Substitutions in a nanobody against a DUF2267 domain-containing protein

The target, a DUF2267 domain-containing protein: MASTGLDVWDKTIQTTNAWLMDVMEETGADRRLAWHALGAVLRTMRDRIPAELAAHLGAQLPLLVRGAFYDQHRPSRRPEDYRSLGEFQERVAAQMRDAKPVDTRLAILGVFQTLERHVEPGQLDKVVDALPFEVRALWPSRADGDRETARGEATRGV

The starting nanobody, numbered sequentially along its chain: QWQLVESGGGLVQAGGSLRLSCTASGFSLSIWATGWYRQTAGNEREWVAFIIIGGSTYYADSVKGRFTISRDNAKNTVYLQMNSLKPEDTAVYYCATAIFTEEELSTYWGQGTPVTVSS

Co-folded model of the target and the binder:
Amino acid sequence: MASTGLDVWDKTIQTTNAWLMDVMEETGADRRLAWHALGAVLRTMRDRIPAELAAHLGAQLPLLVRGAFYDQHRPSRRPEDYRSLGEFQERVAAQMRDAKPVDTRLAILGVFQTLERHVEPGQLDKVVDALPFEVRALWPSRADGDRETARGEATRGV
Amino acid sequence: QWQLVESGGGLVQAGGSLRLSCTASGFSLSIWATGWYRQTAGNEREWVAFIIIGGSTYYADSVKGRFTISRDNAKNTVYLQMNSLKPEDTAVYYCATAIFTEEELSTYWGQGTPVTVSS
């Protein structure tokens, strides 16, 4: 029954490359740098959100990406308490110290857009809501900042 | 010069054990995924087991409970401990790693090590 056209190994390589292409398109990074960015952003999120949400997010990741998500995980019971975008960016940058230089903000945005394309929206909303306010504001779905117009215009579509 | 070198194959009686090794030179195995495939004459390669970054392991149903994959980062080596071997485990065993080659995430293959399990 478990026989497919792609085995588990080939499938995770294929899906990981698809996620990396999405990060590359947003950031202009090469694939190796996109891999580092993906892992760094995911691990920084992992460490801030409740363990149940981290487990649910992890379950939706391609296996290679999931490995990076759980890499270096310490069996800590408490989430980290960072609150600002600067603190989030600093943690991401620290994990990318040995990679080629990249704009950390662009790396974060590229990974966030990739997650929005691939992770179930309801589950992702819960994860995003558990992040600090300044980090939530970077998410593409939360950054559609066109003001709601008056009632008549508010129904014009957006 | 990049190489994956398998070793530890040979002839063994059914019920016996073998330990395969896959050692990389020229690159590190610790940051990606490495695993084992096997192939009998006339058939496609069959996935056996792999270990990914962070240490999680995965096994084909046919070997689960009998085979154990592990990694020794200091030796840049991945092992496949094969216990309770059966004649149907007879195959050439290939080490494979998911790694960037020429800026593409793809599979890099070893040369293979033959395993024969006699009844």

All structures and binding effects described here were computed, not measured.

Round 1. The first variant was p.Phe50Tyr + p.Gly54Ser + p.Glu103Trp. In CDR2, Phe50 lay against target Val8 and Trp9, and Gly54 grazed target Gly67 and Asp71. In CDR3, Glu103 made a backbone hydrogen bond to target Arg31, near the like-charged Asp30. Predicted binding was greatly reduced. No reliable pose emerged to explain why, and the starting nanobody remained the working design.

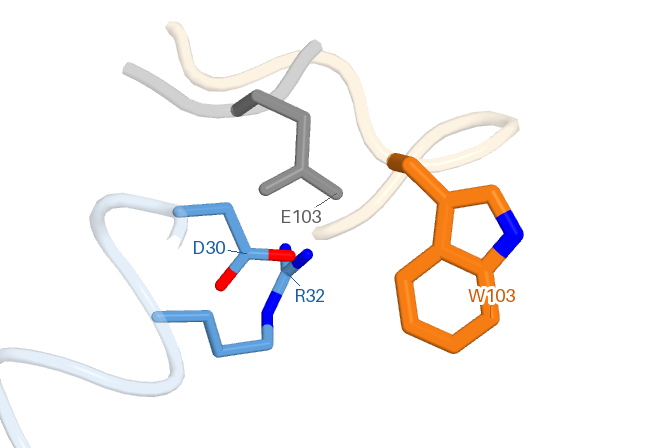
The p.Glu103Trp substitution overlaid on the earlier pose near target Asp30 and Arg32, with the old side chain gray, the new one orange and target residues blue. Each close-up shows one of several predicted models, with close polar atoms joined by dashes; some don't hold up in repeat predictions, and the text doesn't count them.

Round 2. The substitution p.Thr107Tyr replaced a CDR3 threonine that touched and hydrogen-bonded to target Trp9. It was predicted to diminish binding sharply and was dropped. The complex could not be modelled confidently, but tyrosine was probably too large for this spot.

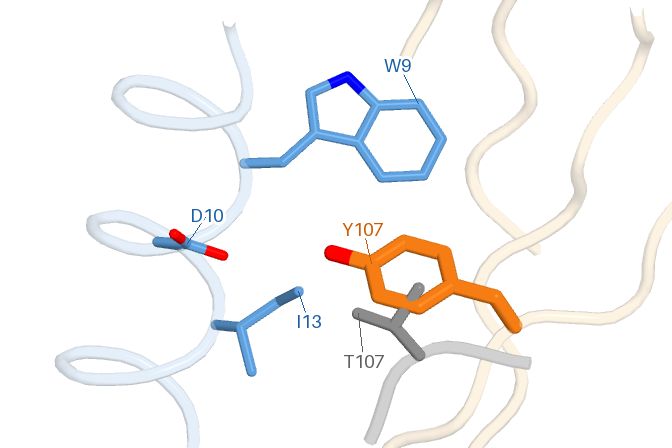
The p.Thr107Tyr substitution with target Trp9, Asp10 and Ile13.

Round 3. Next came p.Ile52Val + p.Phe100Tyr + p.Ser106Asp. Ile52 in CDR2 contacted target Leu64 and Gly67. In CDR3, Phe100 sat among target Leu20, Arg31, Arg32 and Trp35, while Ser106 brushed target Ile13. Predicted binding was essentially unchanged, so the working design stood. Val52 kept only target Leu64, and Asp106 stayed peripheral. Tyr100 lost target Leu20 and Trp35 but hydrogen-bonded to the Arg31 backbone, perhaps compensating.

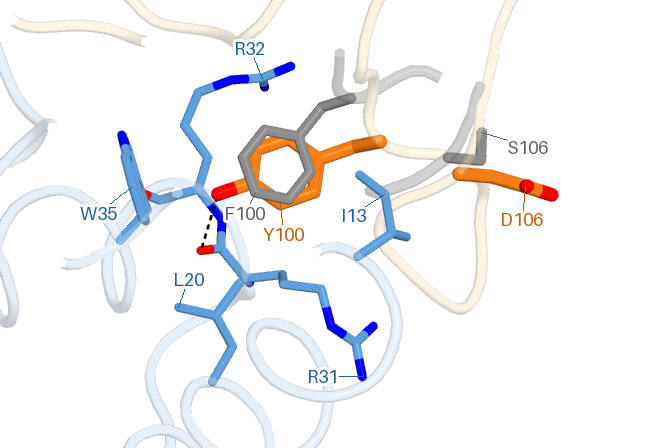
The p.Phe100Tyr + p.Ser106Asp substitutions with target Ile13, Leu20, Arg31, Arg32 and Trp35.

Round 4. In CDR2, p.Tyr58His changed a residue resting on target Leu63. The variant was predicted to bind better and became the working design. His58 rested on the same leucine. The smaller ring may have fitted more comfortably, but the contacts did not explain the gain.

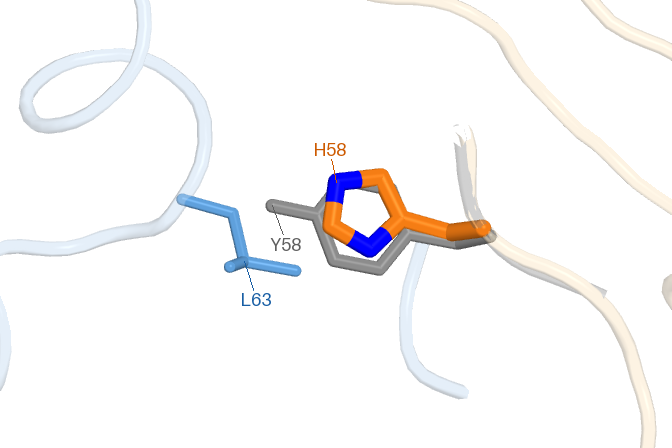
The p.Tyr58His substitution beside target Leu63.

Round 5. CDR3 received p.Thr97Trp + p.Glu104Tyr + p.Leu105Tyr. Thr97 grazed target Trp9, and Glu104 skimmed target Asn17 and Arg31. Leu105 lay against target Ile13 and Thr16, with a backbone hydrogen bond to Asn17. The variant was predicted to bind far worse and was discarded. No dependable pose was found; three bulky aromatics may have distorted or crowded the loop.

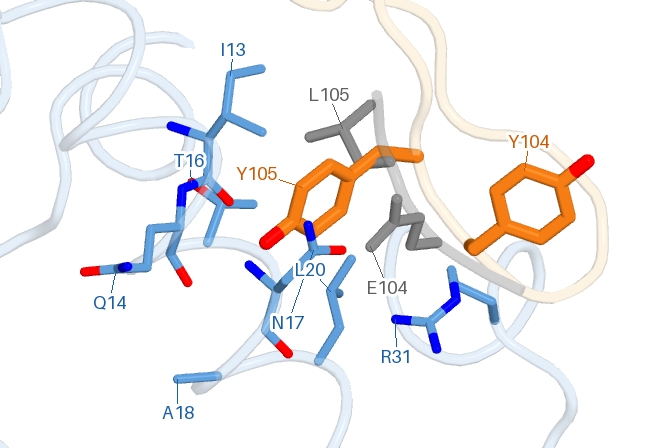
The p.Glu104Tyr + p.Leu105Tyr substitutions overlaid on the earlier pose near target Ile13, Thr16, Asn17 and Arg31.

Round 6. With p.Ile53Arg, a charged residue replaced the CDR2 isoleucine touching target Gly67, Ala68 and Asp71. Predicted binding was reduced, and the working design was retained. Arg53 kept those contacts and formed a salt bridge with target Asp71, but also approached target Arg43. Repulsion may have offset the new attraction in this background.

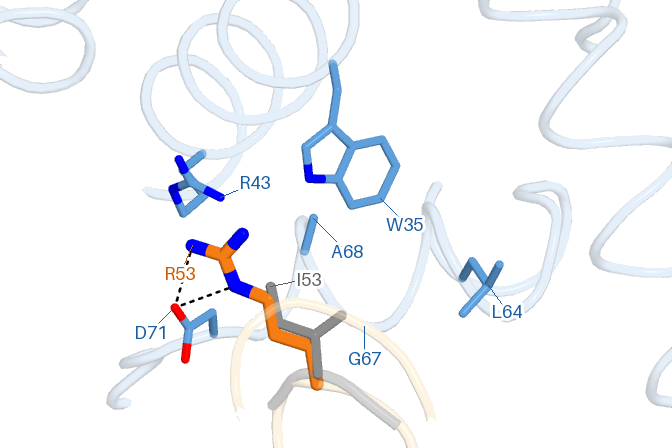
The p.Ile53Arg substitution with target Arg43, Gly67, Ala68 and Asp71.

Round 7. The combination p.Ala33Val + p.Ile52Met + p.Ala96Tyr spanned all three CDRs. Binder Ala33 contacted target Trp9, which binder Ala96 only brushed, and Ile52 met target Leu64 and Gly67. The set was predicted to diminish binding greatly and was not kept. The pose was uncertain, though crowding around target Trp9 was a plausible cause.

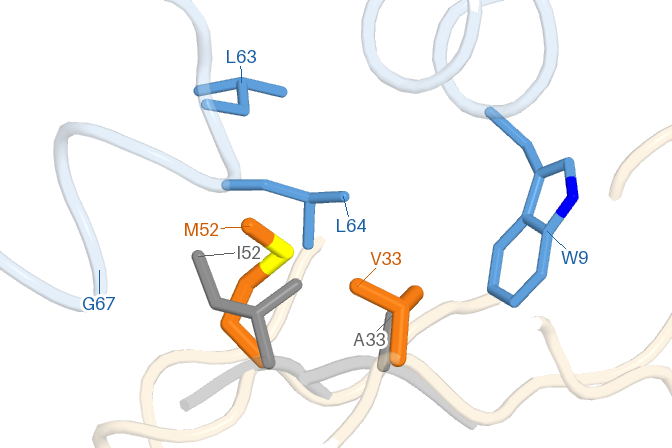
The p.Ala33Val + p.Ile52Met substitutions overlaid on the earlier pose near target Trp9, Leu63, Leu64 and Gly67.

Round 8. This round combined p.Thr34Ser + p.Glu103Asp + p.Glu104Leu. Thr34 in CDR1 grazed target Trp9, Glu103 made its backbone bond to target Arg31, and Glu104 lightly touched target Asn17 and Arg31. Predicted binding was about the same, and nothing was carried forward. Ser34 and Asp103 behaved like their predecessors, while Leu104 settled against target Asn17, apparently adding little.

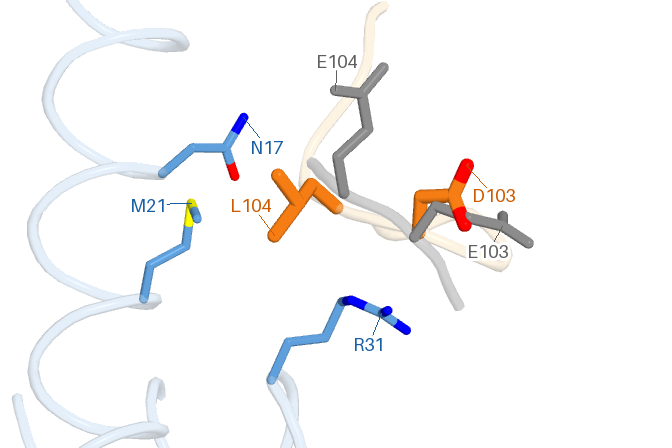
The p.Glu103Asp + p.Glu104Leu substitutions with target Asn17, Met21 and Arg31.

Round 9. On its own, p.Glu103Met removed the charge from the CDR3 residue bonded to target Arg31. Predicted binding was effectively unchanged, and the working design kept glutamate. Met103 preserved the backbone hydrogen bond, as aspartate had, suggesting that the main chain mattered more than charge here.

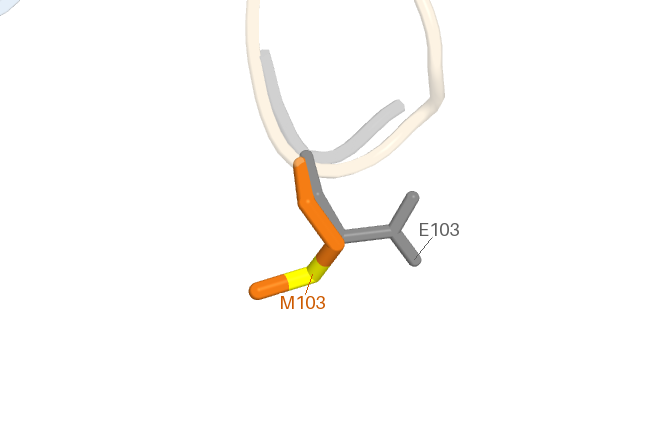
The p.Glu103Met substitution, with no target residue close enough to be drawn.

Round 10. The next variant carried p.Trp32Asp + p.Glu104Asp + p.Leu105Asn. In the working design, Trp32 of CDR1 only grazed target Arg32, Glu104 remained peripheral, and Leu105 contacted target Ile13, Thr16 and Asn17. The variant was predicted to bind much worse and was set aside. It yielded no trustworthy pose, possibly because two hydrophobic side chains had become small and polar.

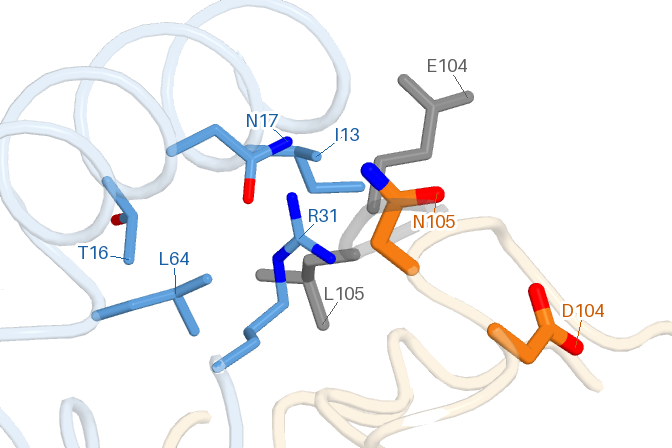
The p.Glu104Asp + p.Leu105Asn substitutions with target Ile13, Thr16, Asn17, Arg31 and Leu64.

Round 11. CDR1 and CDR2 received p.Trp32Leu + p.Ile53Arg + p.Ser56Glu. Trp32 brushed target Arg32, Ile53 lay on target Gly67, Ala68 and Asp71, and Ser56 had no consistent partner. Together they were predicted to boost binding, and all three entered the working design. Leu32 nestled against target Trp35, Glu56 formed a salt bridge with target Arg66, and Arg53 again paired with target Asp71 near Arg43. Binder Phe100 gained a backbone hydrogen bond to target Arg32, while binder Ile52 lost target Leu64. Since Arg53 alone had been unfavorable, the gain probably depended on Leu32, Glu56 or both.

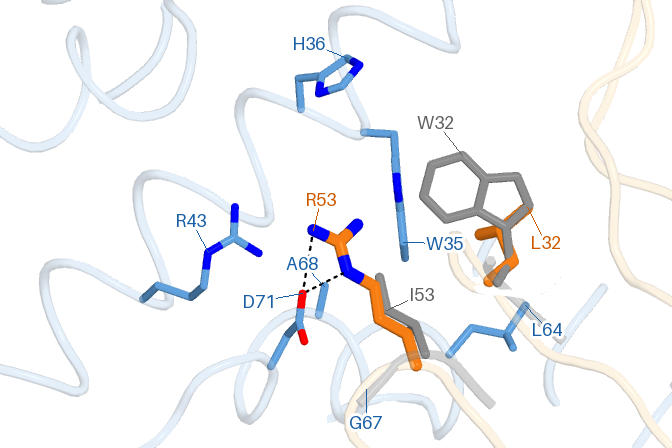
The p.Trp32Leu + p.Ile53Arg substitutions with target Trp35, Arg43, Gly67, Ala68 and Asp71.

Round 12. Tried alone, p.Phe100Tyr added a hydroxyl to the CDR3 ring lying among target Leu20, Arg31, Arg32 and Trp35. Predicted binding was reduced, so phenylalanine stayed. Tyr100 touched only target Arg32 and Trp35 and lost the backbone bond. Binder Arg53 lost both its salt bridge and its proximity to target Arg43, while binder Leu32 gained target Leu64. As in round 3, tyrosine gave up target Leu20, suggesting that the hydroxyl suited this nonpolar contact poorly; this time no new hydrogen bond compensated.

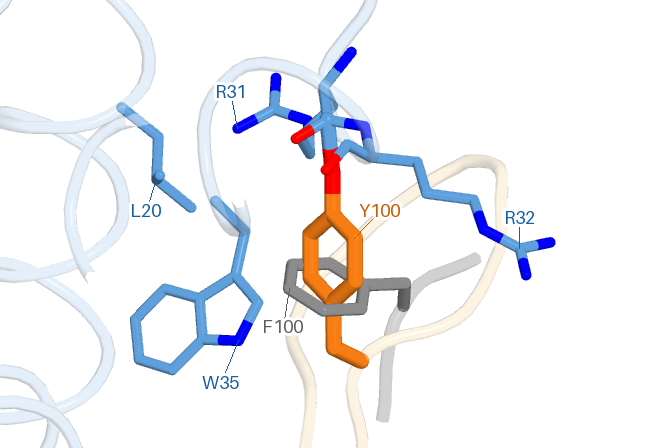
The p.Phe100Tyr substitution with target Leu20, Arg31, Arg32 and Trp35.

Round 13. Then came p.Ile31Pro + p.Leu32Tyr + p.Arg53Ile. In CDR1, Ile31 skimmed target Trp35 and Leu32 rested on it; in CDR2, Arg53 paired with target Asp71. The variant was predicted to bind worse and was not adopted. Pro31 had no lasting contact, Tyr32 kept target Trp35 and hydrogen-bonded to target Arg32, and Ile53 reached target Trp35 but lacked the salt bridge. Binder Ile52 regained target Leu64, but binder Ala98 lost target Trp9 and binder Phe100 lost its backbone bond. The losses may have outweighed the gains.

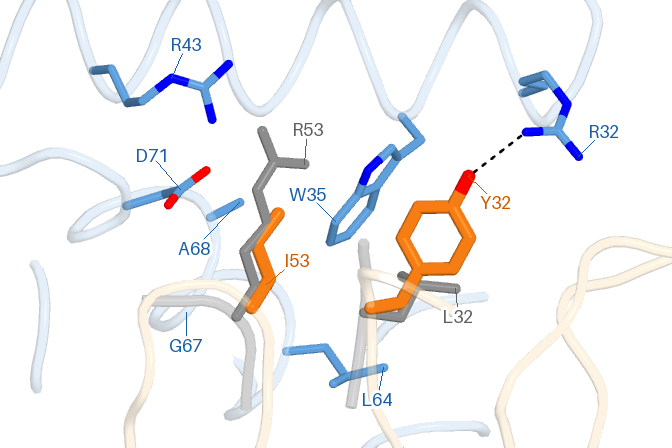
The p.Leu32Tyr + p.Arg53Ile substitutions with target Arg32, Trp35, Gly67, Ala68 and Asp71.

Round 14. This round introduced p.Phe50Trp + p.Glu104Leu + p.Ser106Trp. Phe50 covered target Val8, Trp9 and Leu63, whereas the two CDR3 residues made only glancing contacts. Predicted binding was sharply reduced, leaving the working design in place. Trp50 met target Trp9 and Thr12, Leu104 grazed target Arg31, and Trp106 found no stable partner. The pose shifted, separating binder Ala33 and Ala98 from target Trp9, and binder Trp47 from target Asp7. The larger ring at position 50 was a likely cause, though it was never tested alone.

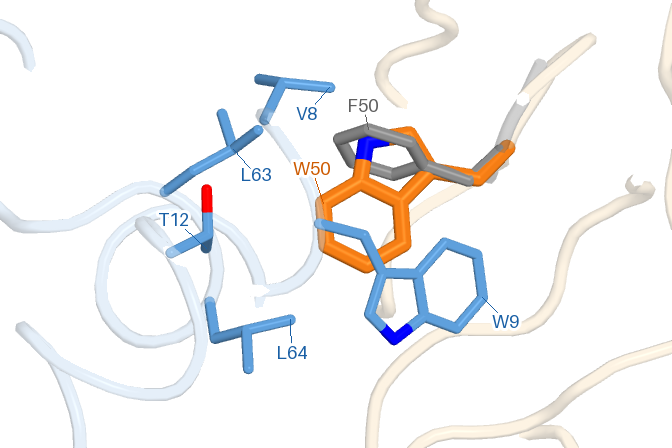
The p.Phe50Trp substitution with target Val8, Trp9, Thr12, Leu63 and Leu64.

Round 15. The set p.Ile31Arg + p.Leu32Phe + p.Glu104Asp changed both CDR1 residues beside target Trp35 and the glutamate skimming target Asn17 and Arg31. It was predicted to diminish binding severely and was rejected. Without a reliable pose, repulsion from target Arg32 and crowding at target Trp35 remained only possibilities.

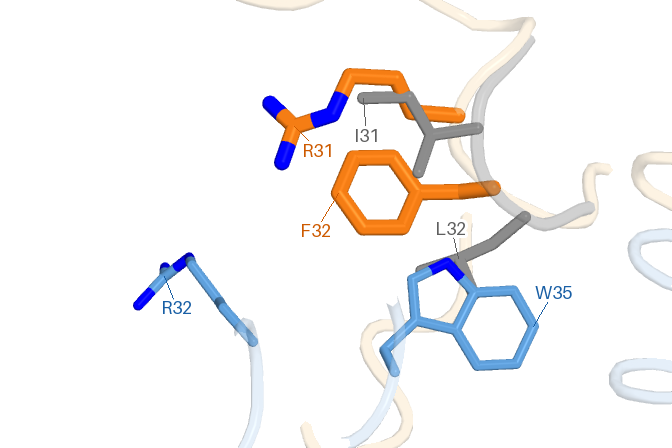
The p.Ile31Arg + p.Leu32Phe substitutions overlaid on the earlier pose near target Arg32 and Trp35.

The best design came from round 11 and carried p.Trp32Leu + p.Ile53Arg + p.Ser56Glu + p.Tyr58His. It was predicted to bind far better than the starting nanobody, with a confidently modelled interface.

Its sequence: QWQLVESGGGLVQAGGSLRLSCTASGFSLSILATGWYRQTAGNEREWVAFIIRGGETHYADSVKGRFTISRDNAKNTVYLQMNSLKPEDTAVYYCATAIFTEEELSTYWGQGTPVTVSS

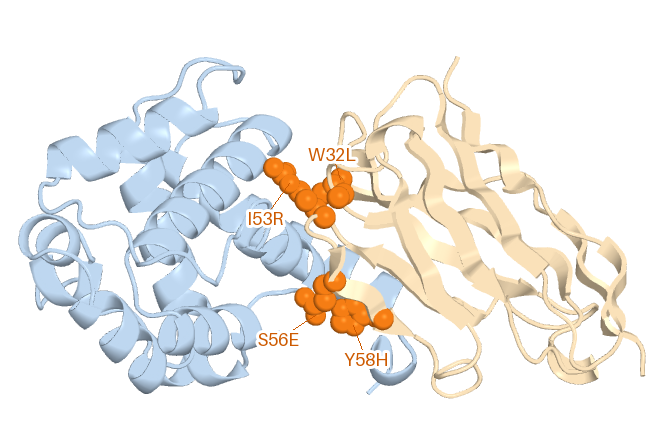
The whole final complex, with the target pale blue, the binder pale orange and side chains that differ from the start as orange spheres.

Overall, the predictions favored a close fit around target Asp7, Val8 and Trp9, supplied by the binder's small Ala33, Ala98 and Thr107 and aromatic Tyr37, Trp47 and Phe50. In CDR3, they favored phenylalanine at 100, against target Leu20, Arg31, Arg32 and Trp35, and keeping leucine at 105, against target Ile13, Thr16 and Leu64. Binder position 103 bonded through its backbone and tolerated aspartate or methionine. Histidine was preferred to tyrosine at binder position 58. Binder Leu32, Arg53 and Glu56, facing target Trp35, Asp71 and Arg66 respectively, were supported only as a set. The predictions argued against introducing Arg53 or Tyr100 alone, against combinations that made binder positions 32 and 105 small and polar, and above all against added bulk around target Trp9.